# Shaping a minibinder against a DUF6968 protein

The target is a DUF6968 family protein from Pseudomonadota, or possibly one domain of it. The site spans an exposed strand, a neighboring helix and nearby loops.

Target sequence: MPSQIFAAERIWFAVAPDGTEHEVVVAIGPPTKAERGEWRSVASVGCLETATHSIAGIDSWQAIELAMRFSARRIGHFAEIGWRFYWERGGELATAQDLACVS

The starting binder has 71 residues: SLLGRRMVEFKGGKAALEYVEKEIAKGSKKVTPDTDVYVYADKKGDEPSYFPMTASQFLAFAKKFRPVLLQ

Co-folded model of the target and the binder:
Amino acid sequence: MPSQIFAAERIWFAVAPDGTEHEVVVAIGPPTKAERGEWRSVASVGCLETATHSIAGIDSWQAIELAMRFSARRIGHFAEIGWRFYWERGGELATAQDLACVS
Amino acid sequence: SLLGRRMVEFKGGKAALEYVEKEIAKGSKKVTPDTDVYVYADKKGDEPSYFPMTASQFLAFAKKFRPVLLQ
Repeated sequence: MPSQIFAAERIWFAVAPDGTEHEVVVAIGPPTKAERGEWRSVASVGCLETATHSIAGIDSWQAIELAMRFSARRIGHFAEIGWRFYWERGGELATAQDLACVS
Repeated sequence: SLLGRRMVEFKGGKAALEYVEKEIAKGSKKVTPDTDVYVYADKKGDEPSYFPMTASQFLAFAKKFRPVLLQ
């Protein structure tokens, strides 16, 4: 898999509050140096939101780290409103902590 | 915040910077260096820009990239 497409991605089976089933791709884009010199990584939570999110960082490391934390927060929000995430259909629950560093 | 840190949210990098600098300078309990600052900045054209940093990270970012926060 060419790394220049994604820095990271995670594919989960998701059940919406209304019971509908979805494939959710949580993706972090490769960090790029923006026009004004800061670094940015794109965070996407797949079908949960159509918009993607540009996450700024002081360097490429921070851009990726913050994009992962942002994604974890977004997943946590959707979990709070009733979404459930699984590593696969019929599999183990997946949570926001699986997207961000441990405690 | 999971460990007792407060989270503050801002619509706009300028508003966030002014508030964080002021509260840190006066020793406020509302914003400490470890407070999560969740900034949603105005976008130009397409997608919003986010700065999901601690206050200390945010101030360090602002020291280097102030124009990014001020548009």

Each candidate is made from the baseline, the best design so far, and compared with it. All structures and outcomes here are computed predictions, and none is measured in an assay.

## The binder's third strand

Would P52→Y, in the binder's third strand, tighten or loosen the predicted grip on the target?

Result: Tighten it, and Y52 enters the baseline. Proline packs on target I55 and L66, whereas tyrosine lies against R69, F70 and R73 and hydrogen-bonds to R73. Its broad ring plausibly suits this patch of aromatic and arginine side chains. Binder D36 also replaces E9 as the salt-bridge partner of target R73, while binder Y50 loses some packing.

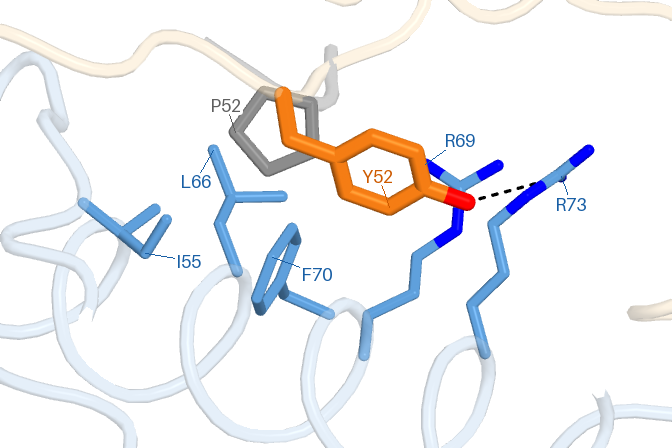
P52→Y near target I55, L66, R69, F70 and R73, with the old side chain gray, the new one orange and target residues blue. Each close-up shows one of several predicted models, with close polar atoms joined by dashes; the text follows the consensus of the predictions, so the two can differ.

True or false: the F51→L candidate, one position earlier, would outperform the baseline in predicted binding.

Result: False, it would underperform, so F51 stays. Both side chains pack on target A56, leaving the drop unexplained by the contacts.

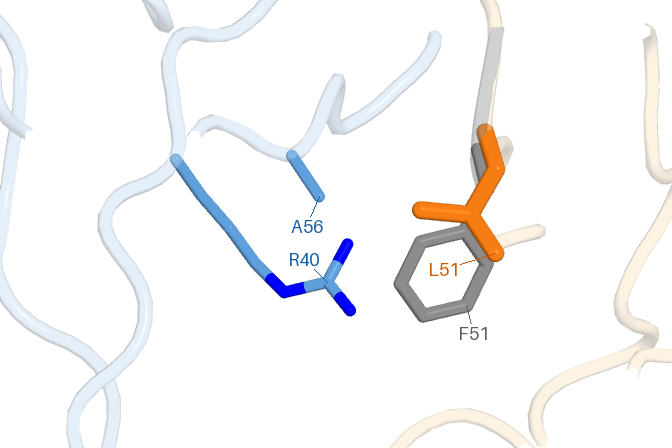
F51→L beside target R40 and A56.

True or false: relative to the baseline, Y52→F + P67→G would favor predicted binding.

Result: False; it would be about the same, and the baseline stands. F52 keeps the packing on target R69, F70 and R73 but loses the hydrogen bond. In the binder's second helix, G67 retains proline's backbone hydrogen bond to target R36. The ring at 52 may matter more than its hydroxyl, though the paired substitution clouds that reading.

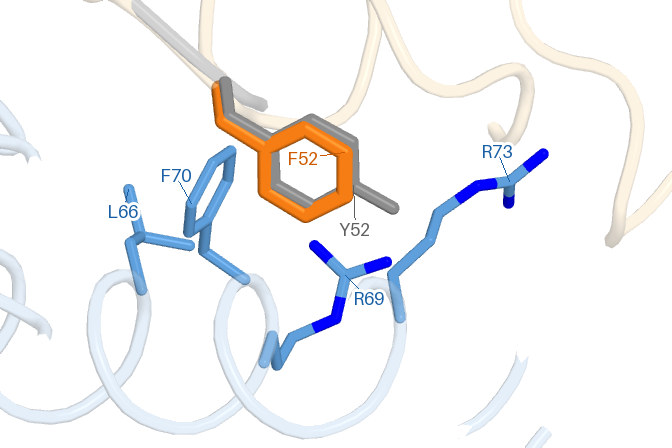
Y52→F with target L66, R69, F70 and R73.

## The second strand and second helix

Would Y38→N + F61→W, in the binder's second strand and second helix, tighten or loosen the modelled grip?

Result: Tighten it, and both carry forward. N38 gives up most of tyrosine's contact with target F70. W61 covers target E38, A56, G57 and I58 as phenylalanine does, and adds a hydrogen bond to the G57 backbone, which its indole NH makes possible. Binder S49 also takes over from Y50 in pairing with target S54. The new bond from W61 may help, but neither substitution is tested alone.

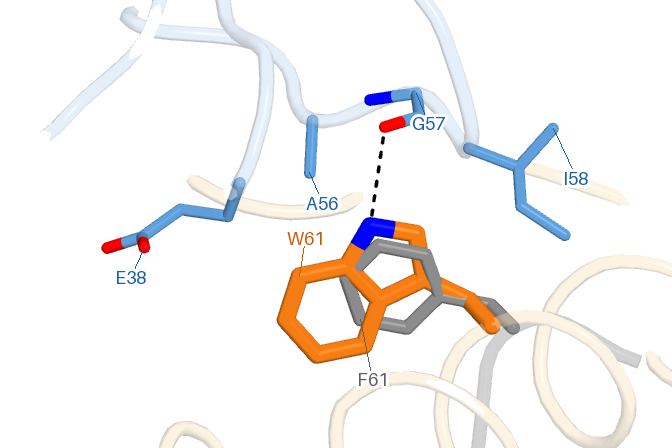
F61→W against target E38, A56, G57 and I58.

True or false: D36→E + Q57→M, in the same strand and helix, would outperform the baseline in computed binding.

Result: False, it would fall far short and is dropped. In the baseline, binder D36 forms salt bridges with target R69 and R73, while Q57 only grazes target Q62 and L66. The candidate cannot be placed reliably on the target. Glutamate keeps the charge, so its extra length may be the trouble, but methionine could equally be responsible.

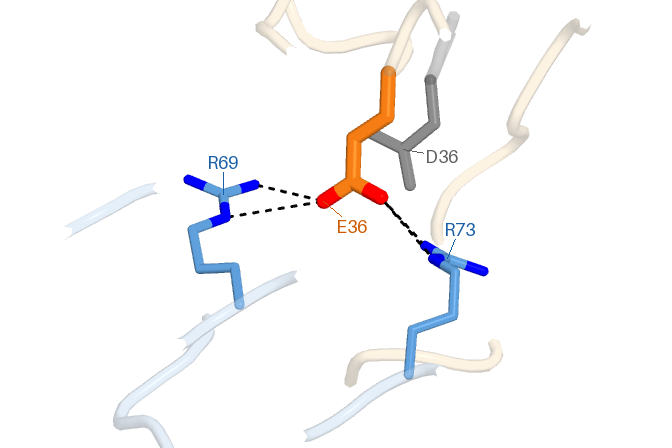
D36→E near target R69 and R73.

True or false: K64→R, in the binder's second helix, would favor predicted binding.

Result: False; it would strongly disfavor it, so K64 stays. Lysine packs on target I58 and hydrogen-bonds to its backbone. With arginine, no dependable complex emerges. The charge is unchanged, which suggests the broader guanidinium group fits poorly here.

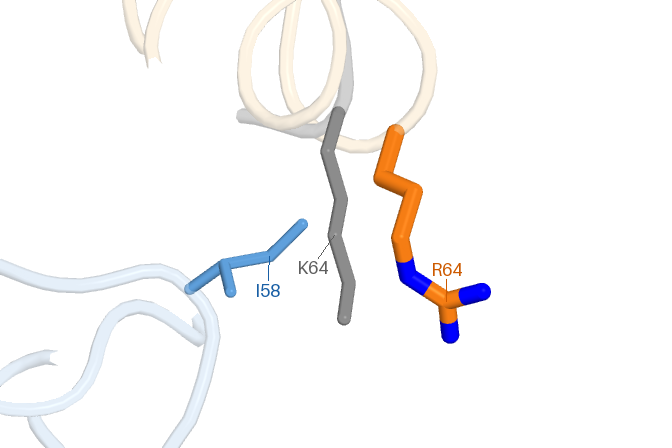
K64→R beside target I58.

Would F65→H, next along that helix, tighten or loosen the predicted grip?

Result: Loosen it sharply, and F65 remains. Phenylalanine rests on target G37, E38 and I58, while the histidine candidate has no well-defined position. Glycine leaves backbone exposed for a flat ring to cover, and a smaller, more polar ring probably does that less well.

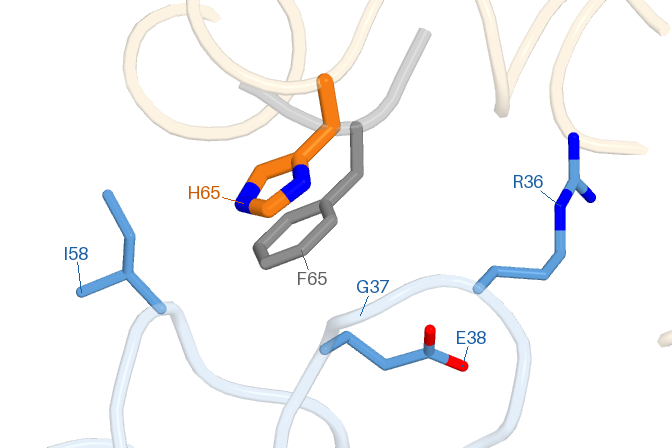
F65→H with target R36, G37, E38 and I58.

True or false: E47→N + W61→Y would outperform the baseline in modelled binding.

Result: False, it would underperform, and neither is kept. Binder E47, in the third strand, only brushes target H53, and N47 makes no lasting contact. Y61 still packs on target A56, G57 and I58 but loses E38 and the hydrogen bond to G57. That hints at a preference for tryptophan, although N47 may contribute to the loss.

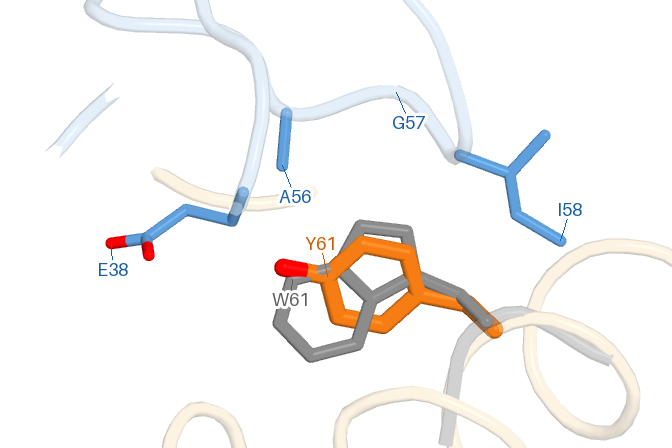
W61→Y near target E38, A56, G57 and I58.

## Along the target's exposed strand

True or false: M53→N, in the binder's third strand, would favor computed binding.

Result: False; it would heavily disfavor it, so M53 stays. Methionine packs on target L66, and with asparagine the binder's placement becomes uncertain. A short, polar amide is probably a poor partner for that leucine.

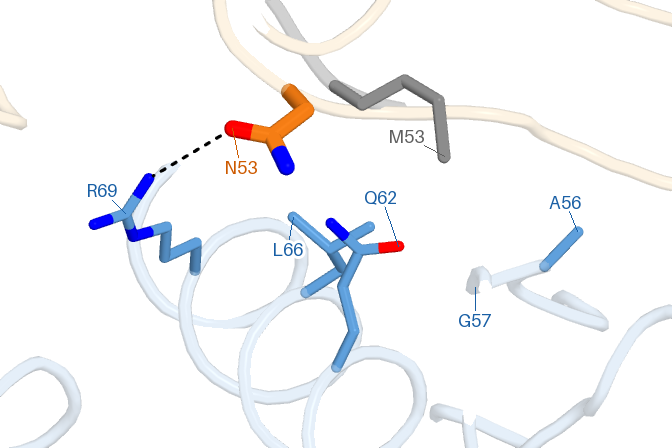
M53→N among target A56, G57, Q62, L66 and R69.

Would D46→M, in the loop before that strand, tighten or loosen the predicted grip?

Result: Loosen it greatly, and it is discarded. Aspartate hydrogen-bonds to target T50, whereas methionine finds no stable partner. Binder S49 loses its backbone bonds to target H53 and S54, and new contacts from binder L2 and L3 evidently fail to compensate. A short polar residue may help seat this end of the strand.

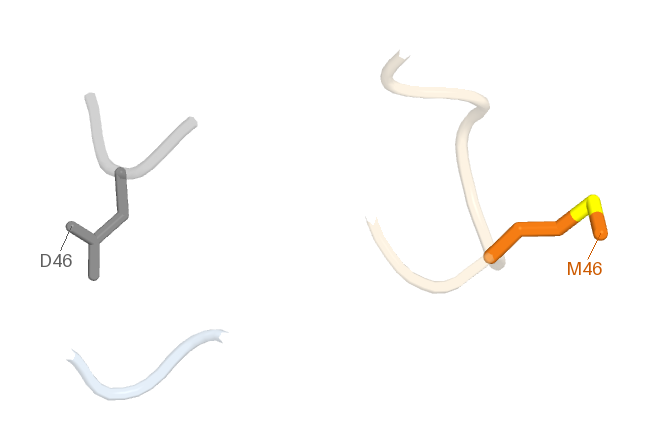
D46→M, with the old binder overlaid on the new pose and no target residue near enough to draw.

True or false: the S49→E candidate, in the third strand, would outperform the baseline in predicted binding.

Result: False, it would underperform, so S49 stays. Serine makes backbone hydrogen bonds with target H53 and S54 and packs on F70. Glutamate instead forms a salt bridge with target R40, and binder Y50 takes over the pairing with S54. However, E49 also sits near the negatively charged target E38, and repulsion may offset the new bridge.

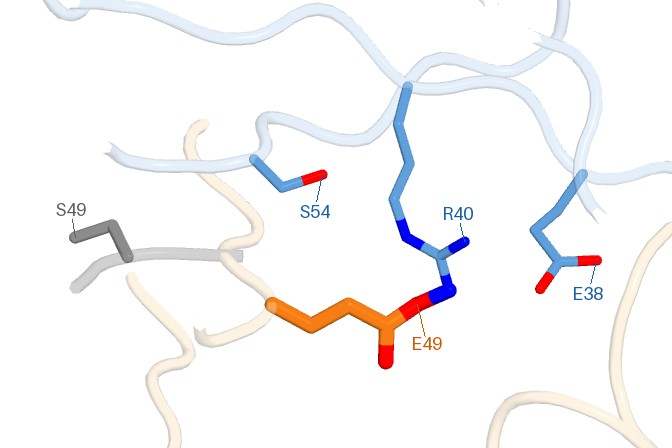
S49→E near target E38, R40 and S54, with the old binder overlaid on the new pose.

True or false: F51→M + W61→V would favor modelled binding.

Result: False; it would disfavor it by a wide margin, and both are dropped. Binder F51 and W61 both rest on target A56 in the baseline, but the candidate yields no trustworthy arrangement. Valine is probably too small to cover the surface from target E38 to I58, though its effect cannot be separated from methionine's.

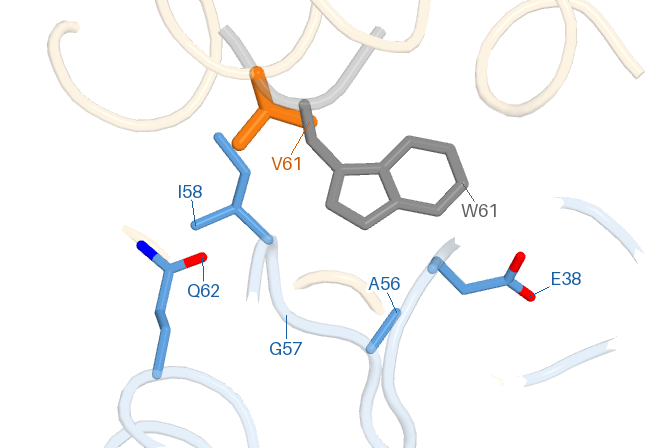
W61→V with target E38, A56, G57, I58 and Q62.

## The target's helix and strand edge

Would D36→H + N38→F, both in the binder's second strand, tighten or loosen the computed grip?

Result: Loosen it severely, leaving the baseline unchanged. No convincing complex is found. Histidine removes the negative charge facing target R69 and R73, while phenylalanine adds bulk where N38 only skims target F70. Either could be costly, although the starting design does accommodate a tyrosine at 38.

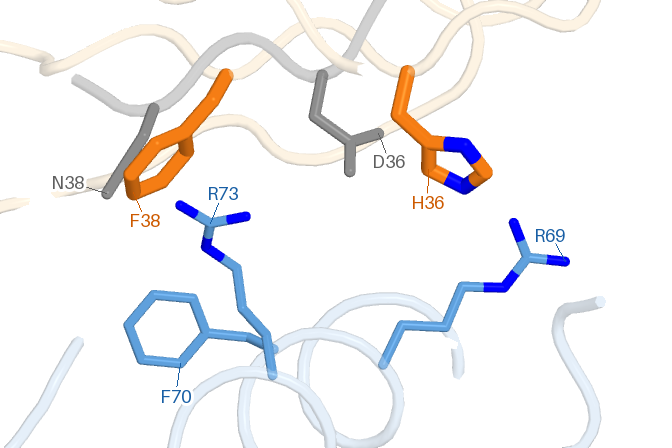
D36→H + N38→F near target R69, F70 and R73.

True or false: the P48→I candidate, in the third strand, would outperform the baseline in predicted binding.

Result: True, it would outperform it, and I48 carries forward. Proline makes only glancing contact with target A51, T52 and H53. Isoleucine packs on A51 and H53 and pairs its backbone with T52 and S54. Binder D46 also pairs with target T52, while S49 gives up its backbone bonds. Proline lacks a backbone NH, so replacing it with a strand-friendly residue likely lets the strands zip together better.

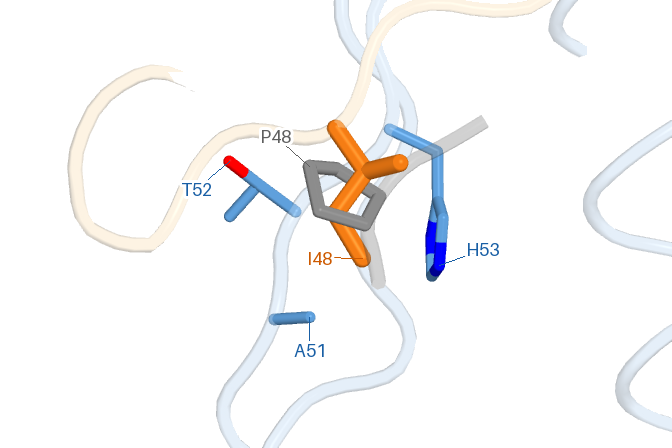
P48→I beside target A51, T52 and H53.

True or false: L2→F, in the binder's N-terminal loop, would favor predicted binding.

Result: False; it would be essentially unaffected, so L2 stays. Leucine lightly touches target A72, R73 and A100, while phenylalanine packs on A72, R73 and A96. Extra contact from a possibly mobile tail seems to count for little.

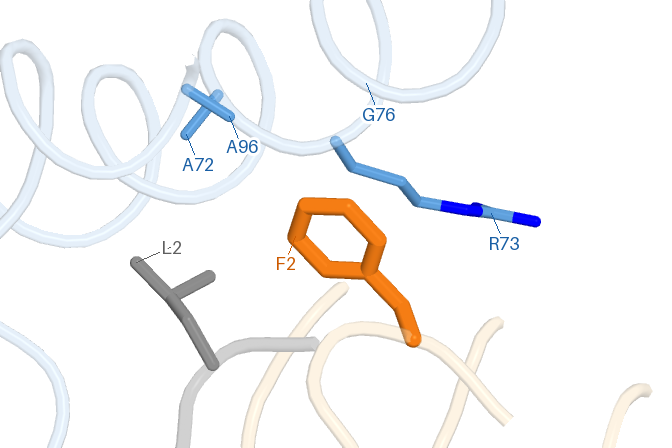
L2→F near target A72, R73, G76 and A96, with the old binder overlaid on the new pose.

## The hydrophobic contacts and the binder's loops

Would M53→Q + F65→I tighten or loosen the modelled grip?

Result: Loosen it drastically, and neither is kept. In the baseline, binder M53 packs on target A56 and L66, and F65 on G37, E38 and I58. The candidate has no reliable placement. Glutamine brings polarity to a hydrophobic contact and isoleucine removes a flat ring. Both fit the earlier losses at these positions, but their shares are unknown.

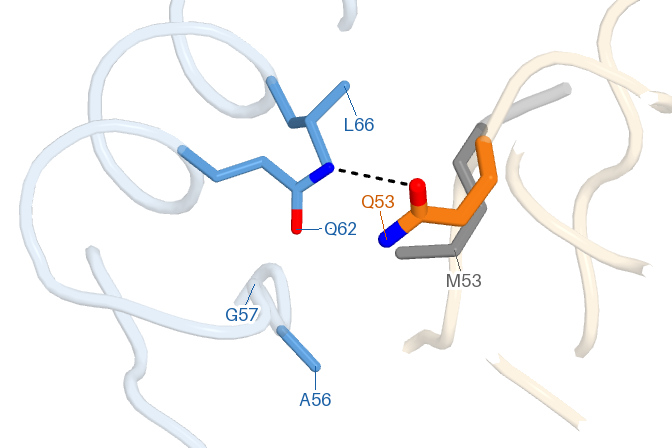
M53→Q with target A56, G57, Q62 and L66.

True or false: G12→A + F65→H would outperform the baseline in computed binding.

Result: False, it would badly underperform and is set aside. Binder loop position 12 has no persistent target contact with either residue. H65 merely grazes target R36, G37 and E38, losing phenylalanine's packing on I58. Binder I48 and V68 lose contacts too. Since F65→H alone is very costly in an earlier baseline, it is the likelier cause.

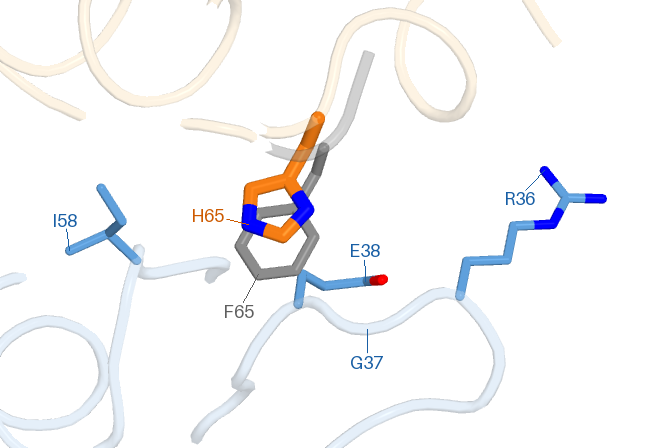
F65→H near target R36, G37, E38 and I58.

True or false: relative to the baseline, D46→N + F51→V would favor predicted binding.

Result: True, and both are kept. N46 preserves aspartate's packing on target T50 and backbone pairing with T52. V51 only brushes target R40 and A56, and binder I48 loses its packing on A51. Meanwhile, binder D36 regains its salt bridge and Y52 its hydrogen bond to target R73. Valine's preference for strands might help position Y52, but neither substitution can be credited alone.

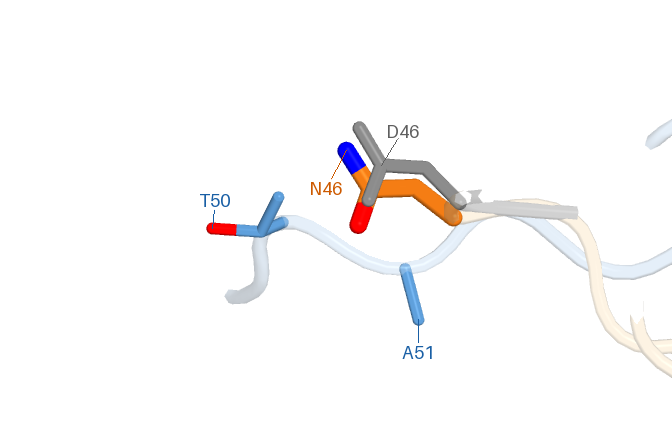
D46→N beside target T50 and A51.

## What this target wants

The best design overall combines Y38→N + D46→N + P48→I + F51→V + P52→Y + F61→W. It is predicted to bind far better than the start, with a confidently modelled interface.

Final sequence: SLLGRRMVEFKGGKAALEYVEKEIAKGSKKVTPDTDVNVYADKKGNEISYVYMTASQFLAWAKKFRPVLLQ

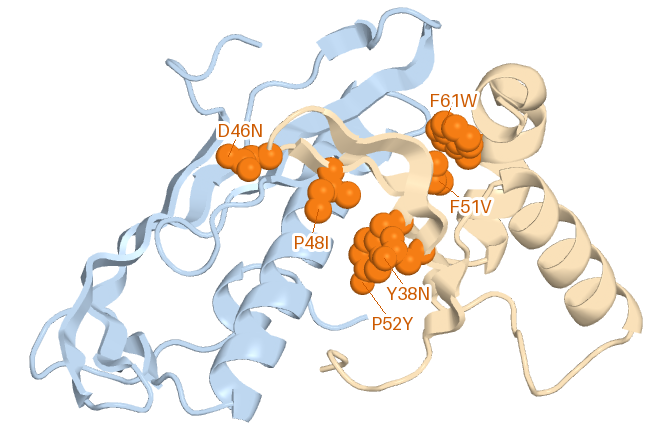
The final complex, with the target pale blue, the binder pale orange and side chains that differ from the start as orange spheres.

The predictions favor a binder strand that pairs with target T52, S54 and A56 through N46, I48 and Y50. Position 46 appears to suit a short polar residue, and 48 does better with isoleucine than proline. Against the target's helix, they favor an aromatic ring at binder 52 and methionine at 53. The best design also keeps D36 facing target R69 and R73.

Around target G37, E38, G57 and I58, the preferred binder residues are tryptophan at 61, lysine at 64 and phenylalanine at 65. The predictions argue against methionine at binder 46, glutamate at 49, amides at 53, arginine at 64 and histidine at 65. Position 51 follows no simple size rule, since leucine fares worse than phenylalanine while valine belongs to the best design.